The target is a DUF4440 domain-containing protein from the Terrabacteria group.

Target sequence: MGGMTGPDRPAAEAPVSDHDRELILGAATDYIESWLDGDAERMARCLHPDLVKRSVDLTDDGPVVDTISRDDMVDATRAGRGRRYERPYDVDLFDAYGDIATVRVWSSVYMDYLHVGRFGDTWRLVNVLWQRRPGR

Starting nanobody, numbered sequentially along the chain: QVQLQESGGGLVQAGGSLRLSCVASGRTSSNDFFVWFRQAPGKERKFVAAIEKGFTNYAESVKGRFTISRDNAKNTVHLQMNSLKPEDTAVYYCHSQPDFGWRQYWGKGTQVTVSS

Backbone model:
């Protein structure tokens, strides 16, 4: 059987434990549930201080990129912007490698692609790329 | 694309009232999310009140004393501030996030000073 030496797939090279996978999904769940609940402290705990969210918005003049800081997201959560949205959502861990992971959160109004990083014994969101769902 | 202009600040004695206004112009929607924040010198900016589609929310420290409202015909958001206390002294900022996206718009602020 012809094989390759060393790891053939990224997950085999830098595996992420089942416990860490639960923590990654927990961080993503904290993100969406804190938003829907207006729970600013829970939101703040799942976001790295240097978190940046970016959207690609399509305008009549073409696509533009909007940027939201960690503090902006916490402020919007505290103000309750997310509380009026319908609660059903879907959280999907797409990949995890060493100290980083990609998670998709699909909620009533938004599609969020999250990058989650390990910082000591915790996992926190570092980036979000997102857009509003069509017609929502 | 959106401009926010606050007005209505000033000096008032404790127990008094003020009404702040924030006029929004440019590309606006009746569903836009509006927030009043305030910031005292040397302090963090703090949430005061928010309004979106008639849904309102208030910081605990102002509940029962402040009322946020919106006049869609004039594209204006108001903050009625009653029973003012010296602790309410701050620059009050109007903040808006459009219904379609999360672009952040800030007014320049209006000073509220409550003397004892």
């Amino acid at each position: 059987m012809g094989g390759m030496t060393g790891p053939d797939r990224p997950a085999a090279e830098a595996p992420v434990s089942d416990h860490d996978r639960e923590l990654i999904l927990g961080a993503a769940t904290d993100y969406i549930e804190s938003w829907l609940d207006g729970d600013a402290e829970r939101m703040a705990r799942c976001l790295h201080p240097d978190l940046v969210k970016r959207s690609v918005d399509l305008t009549d003049d073409g696509p533009v990129v909007d940027t939201i800081s960690r503090d902006d997201m916490v402020d919007a959560t505290r103000a309750g912007r997310g509380r009026r949205y319908e609660r059903p959502y879907d959280v999907d861990l797409f990949d995890a490698y060493g100290d980083i992971a990609t998670v998709r959160v699909w909620s009533s109004v938004y599609m969020d692609y999250l990058h989650v990083g390990r910082f000591g014994d915790t996992w926190r969101l570092v980036n979000v790329l997102w857009q509003r769902r069509p017609g929502r | 694309q959106v401009q926010l202009q606050e007005s209505g600040g000033g000096l008032v004695q404790a127990g008094g009232s003020l009404r702040l206004s924030c006029v929004a112009s440019g590309r606006t929607s009746s569903n836009d999310f509006f927030v009043w924040f305030r910031q005292a010198p040397g302090k963090e900016r703090k949430f005061v009140a928010a309004i979106e589609k008639g849904f309102t929310n208030y910081a605990e420290s102002v509940k029962g004393r402040f009322t946020i409202s919106r006049d869609n015909a004039k594209n204006t958001v108001h903050l009625q501030m009653n029973s003012l206390k010296p602790e309410d002294t701050a620059v009050y900022y109007c903040h808006s996030q459009p219904d379609f996206g999360w672009r952040q718009y800030w007014g320049k602020g209006t000073q509220v000073t409550v003397s004892s």

All structures and outcomes here are computed predictions, and none has been checked by experiment.

Q: What happens when the nanobody gets serine in place of Phe33, arginine in place of Glu52 and alanine in place of Gly101?

A: Predicted binding is much weaker. Phe33 had rested on the target's Ala79 and Arg81, and Glu52 had formed a salt bridge with target Arg84. The variant cannot be placed reliably, but lost ring packing and repulsion between arginines are plausible causes.

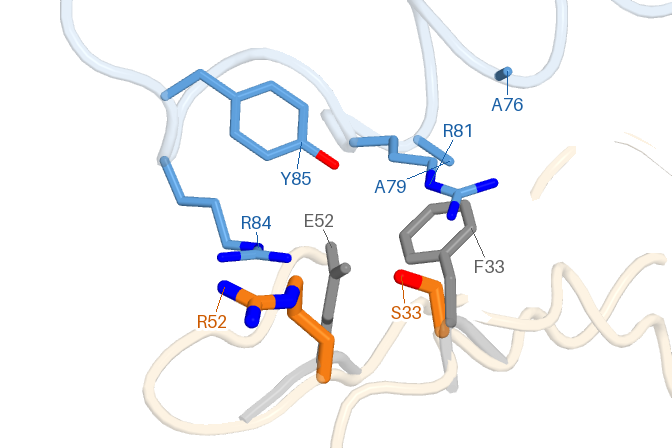
Arginine for Glu52 and serine for Phe33, overlaid on the earlier pose, with old side chains gray, new ones orange and target residues, including Ala79, Arg81 and Arg84, blue. Each close-up shows one of several predicted models, with close polar atoms joined by dashes; only those that persist from model to model count as bonds in the text.

Q: How about tyrosine in place of Lys53, serine in place of Asn57 and leucine in place of Arg103?

A: This is a poorer predicted binder, with an uncertain pose. Asn57 had hydrogen-bonded to the target's Arg83 and the backbone of its Arg78 and Ala79, while Arg103 had paired with target Asp66. Losing those polar links may explain the decline.

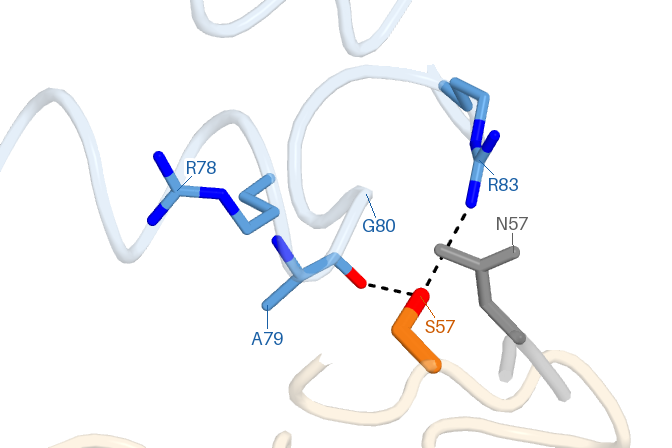
Serine in place of Asn57, beside target Arg78, Ala79, Gly80 and Arg83.

Q: What does asparagine in place of Glu52 do?

A: It is predicted to strengthen binding and gives a new running best. The salt bridge to target Arg84 becomes a hydrogen bond, with packing preserved. The binder's Phe33 gains contact with target Gly80, though a few contacts elsewhere disappear. A shorter side chain may fit well enough here to outweigh the lost charge pair.

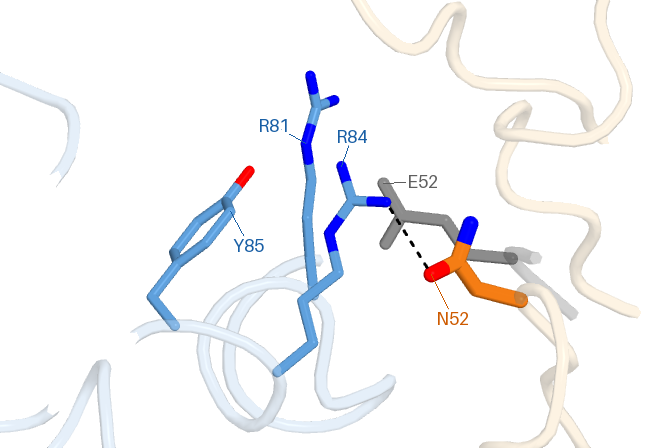
Asparagine in place of Glu52, near target Arg81, Arg84 and Tyr85.

Q: And proline in place of Gly101?

A: The swap is computed to be unfavorable. Glycine's backbone had hydrogen-bonded to target Arg81, and no dependable pose emerges with proline. Its ring restricts the backbone, which may not suit the CDR3 loop in its present sequence.

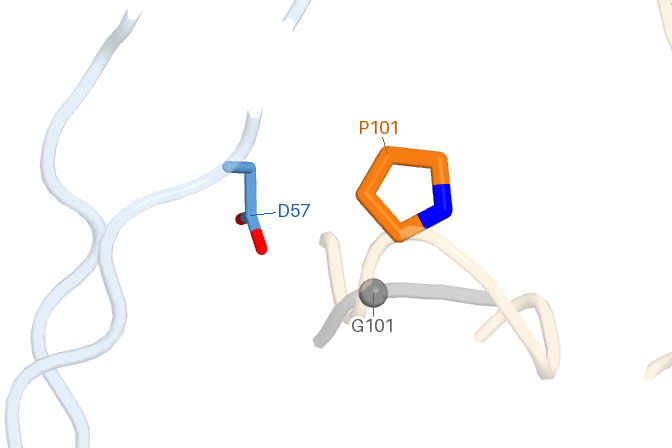
Proline in place of Gly101, next to target Asp57.

Q: How does threonine in place of Gln97 fare?

A: Predicted binding is stronger, and the swap is kept. Glutamine both packed against target Arg81 and hydrogen-bonded to it, whereas threonine retains only the bond. The binder's Phe33, Val35 and Phe37 each lose a contact too, so the contacts do not explain the gain.

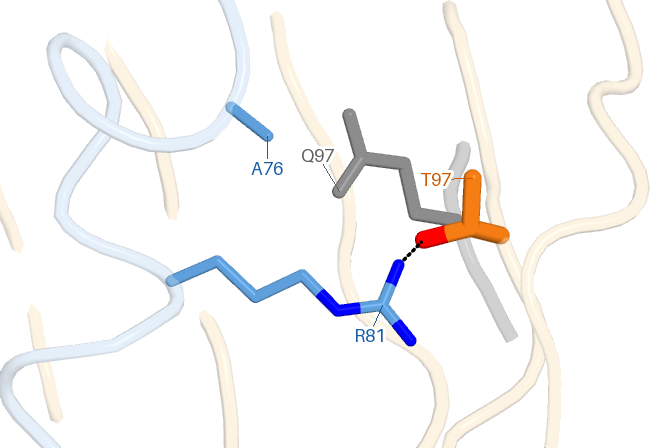
Threonine in place of Gln97, with target Ala76 and Arg81.

Q: What comes of glycine in place of Arg27, leucine in place of Phe55 and phenylalanine in place of Gly101?

A: The result is expected to be a much weaker binder. Arg27 had hardly touched the target, but Phe55 had covered the target's Gly80, Arg83 and Arg84, and leucine reaches only the last. Phe101 merely grazes the surface and lacks glycine's backbone bond to target Arg81. Either loss could be responsible.

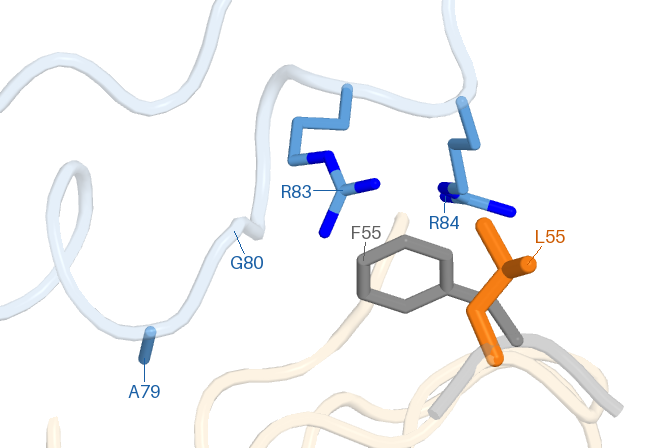
Leucine in place of Phe55, facing target Gly80, Arg83 and Arg84.

Q: What about histidine in place of Asn57, glutamate in place of Pro98 and proline in place of Gly101?

A: Together they make a better predicted binder, and all three are carried forward. His57 keeps the hydrogen bonds to target Arg78 and Arg83 but drops the one to Ala79, and Glu98 preserves a backbone bond to target Arg81. Pro101 trades its predecessor's bond to that arginine for packing on target Asp57 and Asp66.

Nearby, the binder's Asp99 gains a salt bridge to target Arg81, and Phe100 settles against target Ser55 and Trp130. Since this proline was unfavorable alone in an earlier design, its effect seems to depend on the surrounding sequence.

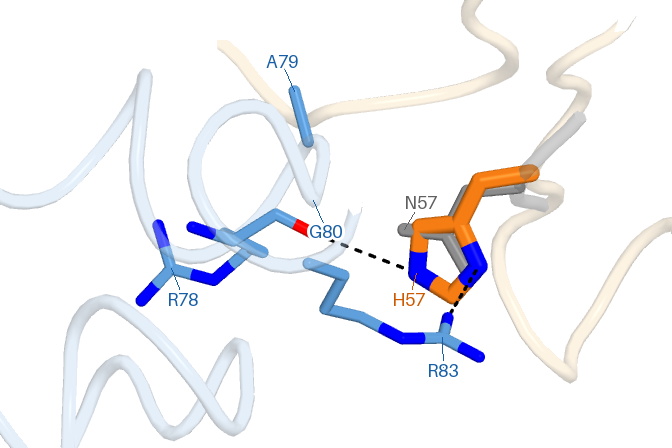
Histidine in place of Asn57, alongside target Arg78, Ala79 and Arg83.

Q: What is the effect of lysine in place of Trp102?

A: It is predicted to weaken binding sharply, leaving no trustworthy pose. Tryptophan had nestled among the target's Trp35, Ile68, Met73, Ala76, Arg81 and Trp130. A slender, charged lysine is probably a poor substitute for a broad ring in this largely hydrophobic pocket.

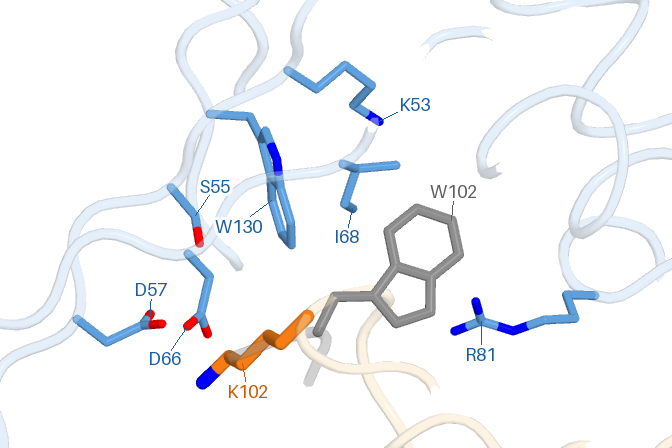
Lysine in place of Trp102, with target residues including Ile68, Arg81 and Trp130.

Q: What does leucine in place of Phe55 do by itself?

A: Predicted binding is far weaker. Packing across target Gly80, Arg83 and Arg84 shrinks to a glancing touch on Arg84. The binder also loses His57's bond to target Arg83 and Asp99's bridge to target Arg81. This round isolates the swap and suggests that the flat ring, which can lie along arginine side chains, supplies more than hydrophobicity.

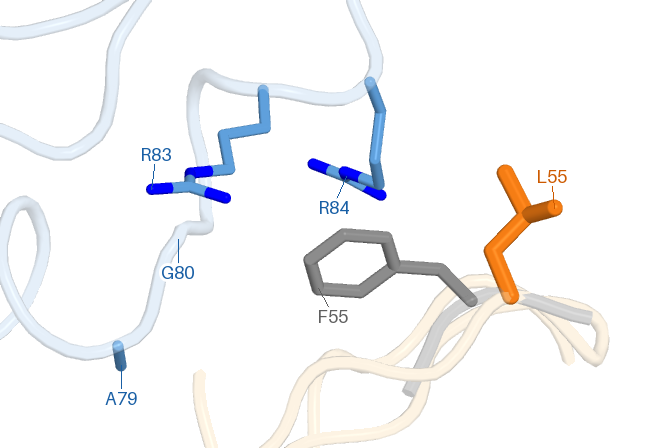
Leucine in place of Phe55, by target Ala79, Gly80, Arg83 and Arg84.

Q: How do glutamate in place of Asn52 and tyrosine in place of Arg103 fare?

A: The pair is computed to be strongly unfavorable, and its placement is uncertain. Glutamate undoes the earlier helpful swap beside target Arg84, while neutral tyrosine cannot reproduce arginine's salt bridges to target Asp57 and Asp66. Both may contribute.

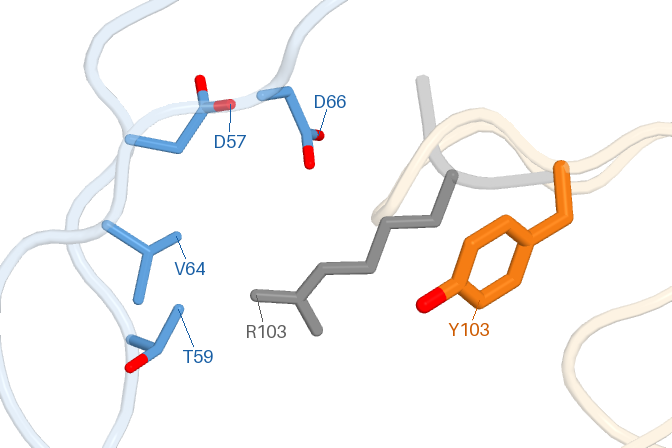
Tyrosine in place of Arg103, near target Asp57, Thr59, Val64 and Asp66.

Q: And glutamine in place of Asn52?

A: This is a far poorer predicted binder. Glutamine hydrogen-bonds to target Arg84 and packs against it just as asparagine does, so the contacts offer no explanation. Glutamine and glutamate are both one carbon longer than asparagine, which hints that length matters here.

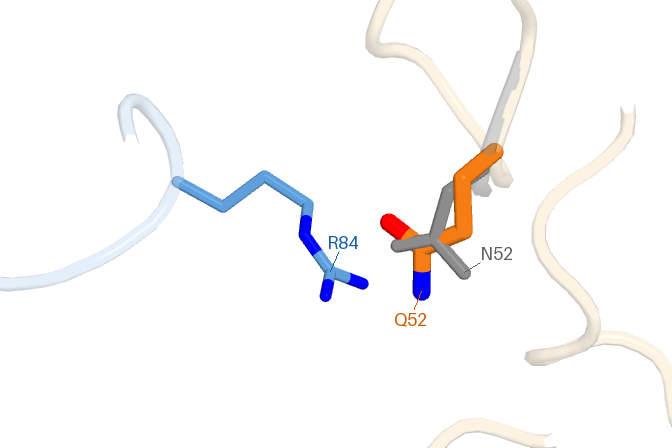
Glutamine in place of Asn52, beside target Arg84.

Q: What follows from isoleucine in place of Asp99 and serine in place of Arg103?

A: Binding is predicted to weaken greatly. Asp99 had formed salt bridges with target Arg81 and Arg84, and Arg103 with target Asp57 and Asp66. The new contacts cannot be read reliably, but removing both charges likely spoils the loop's electrostatic match.

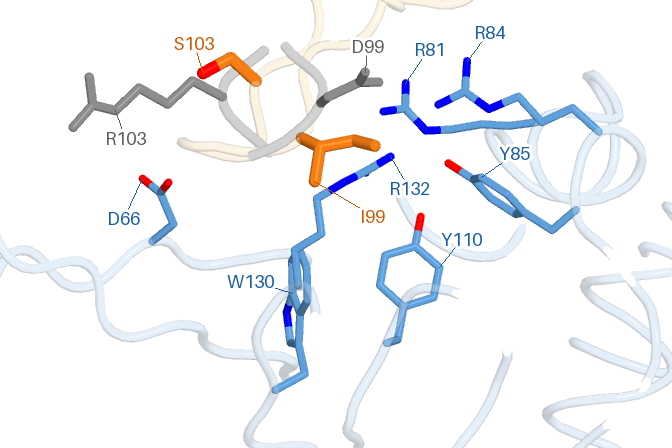
Isoleucine for Asp99 and serine for Arg103, with target residues including Asp66, Arg81 and Arg84.

Q: What if methionine in place of Val35 accompanies leucine in place of Phe55?

A: The design is expected to be a far weaker binder. Methionine touches target Ala79 as valine did, while leucine holds none of the ring's contacts with target Gly80, Arg83 and Arg84. The binder's His57, Asp99 and Phe100 each lose a contact too. Given its effect alone, leucine could account for the drop.

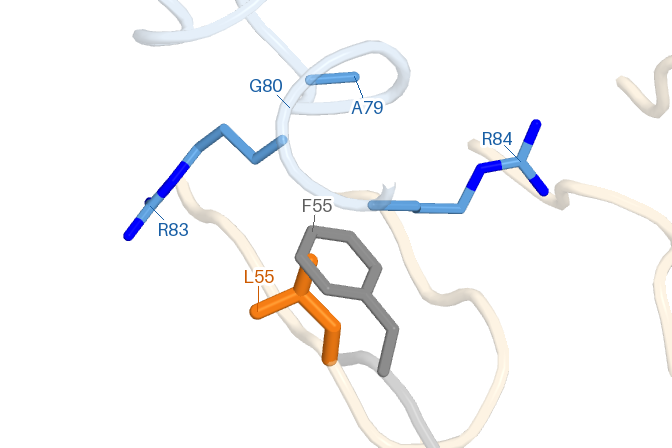
Leucine in place of Phe55, shown with target Gly80, Arg83 and Arg84.

Q: How about tyrosine in place of Phe100 and arginine in place of Gln104?

A: These swaps are computed to be favorable, and both join the running best. Tyrosine keeps the ring's packing on target Ser55, Trp130, Gln131 and Arg132 and adds Asp57. Where glutamine hydrogen-bonded to target Asp72, arginine forms salt bridges with both Asp66 and Asp72 and bonds to the backbone of target Thr67.

Meanwhile, the binder's Asp99 loses its bridges to target Arg81 and Arg84, and Trp102 leaves target Ala76. A positive charge suits the two aspartates, but this round cannot divide the credit between the swaps.

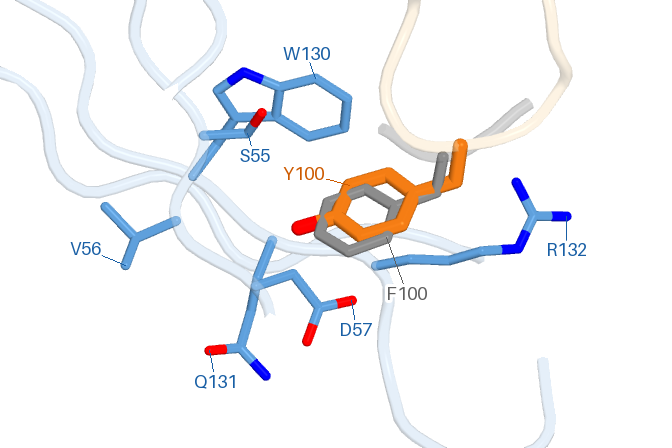
Tyrosine in place of Phe100, among target Ser55, Asp57, Trp130, Gln131 and Arg132.

Q: What happens with tyrosine in place of Arg27, leucine in place of Phe55 and arginine in place of Thr97?

A: Predicted binding is much weaker, with no convincing pose. Arg27 had no stable contact to lose, but Thr97 had rested on target Arg81, where another arginine might be repelled. Removing the Phe55 ring from target Gly80, Arg83 and Arg84 may be reason enough.

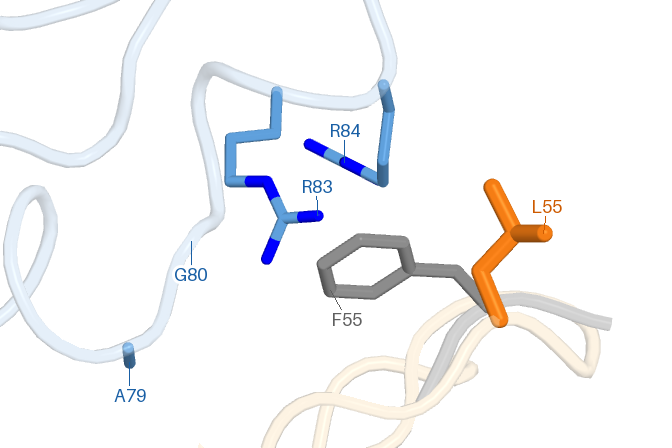
Leucine in place of Phe55, overlaid on the earlier pose near target Gly80, Arg83 and Arg84.

Q: What about leucine in place of both Phe33 and Phe55, with lysine in place of Tyr100?

A: The combination is a much poorer predicted binder. Leu33 keeps target Ala79 and Arg81 but loses Arg84, and Leu55 retains only target Arg83. Lys100 bonds to the backbone of target Arg136, yet gives up most of tyrosine's packing and brings a like charge close to target Arg132. Any of the three could be costly.

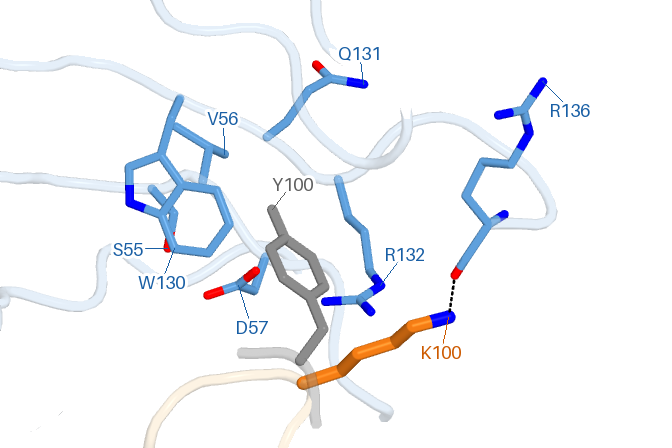
Lysine in place of Tyr100, with target residues including Trp130, Arg132 and Arg136.

Q: What does leucine in place of Phe33 do alone?

A: It is predicted to weaken binding greatly. Phenylalanine lay against target Ala79, Arg81 and Arg84, whereas leucine touches Ala76 and Ala79 and neither arginine. Despite some new contacts elsewhere, the binder's Phe55, His57 and Thr97 each lose one. The ring appears to support the fit across this arginine-rich patch.

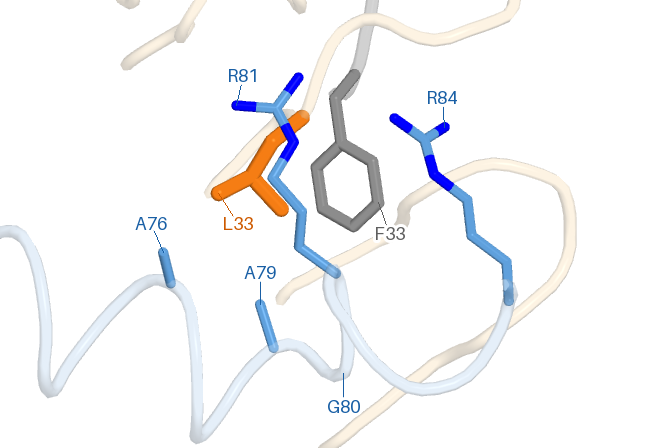
Leucine in place of Phe33, near target Ala76, Ala79, Arg81 and Arg84.

The best design overall carries Asn52, His57, Thr97, Glu98, Tyr100, Pro101 and Arg104. It has a confidently modelled interface and is expected to be a far stronger binder than the starting nanobody.

Final sequence: QVQLQESGGGLVQAGGSLRLSCVASGRTSSNDFFVWFRQAPGKERKFVAAINKGFTHYAESVKGRFTISRDNAKNTVHLQMNSLKPEDTAVYYCHSTEDYPWRRYWGKGTQVTVSS

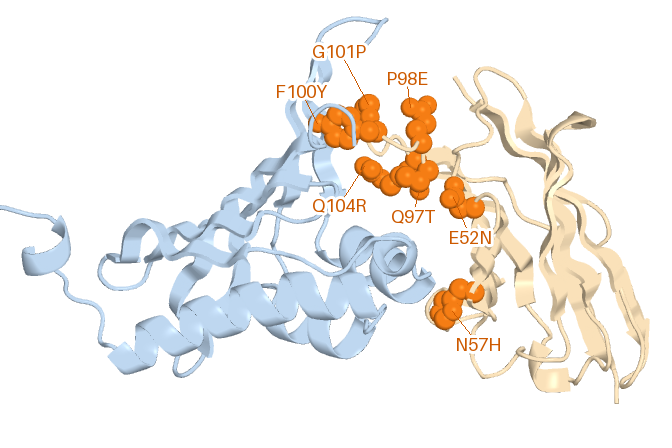
The whole final complex, with the target pale blue, the binder pale orange and side chains that differ from the start as orange spheres.

The predictions favor a binder with aromatic side chains at three positions. Phe33 and Phe55 cover the target's arginine-rich stretch from Ala79 to Arg84, and Trp102 occupies the pocket lined by target Trp35, Ile68, Met73 and Trp130. Compact polar residues are preferred beside the arginines, with Asn52 at target Arg84 and Thr97 at target Arg81.

Other preferences rest on grouped swaps and are less certain. They include His57 bonding to target Arg78 and Arg83, Glu98 together with Pro101 in CDR3, a tyrosine ring at 100 against target Trp130 and Arg132, and complementary charges, with Asp99 facing target Arg132 and Arg104 facing target Asp66 and Asp72.

The predictions argue against leucine at binder position 33 or 55, lysine at 102, and the longer glutamine or glutamate at 52. More tentatively, they discourage stripping the charges from CDR3 or adding positive ones at 52, 97 or 100, next to the target's arginines.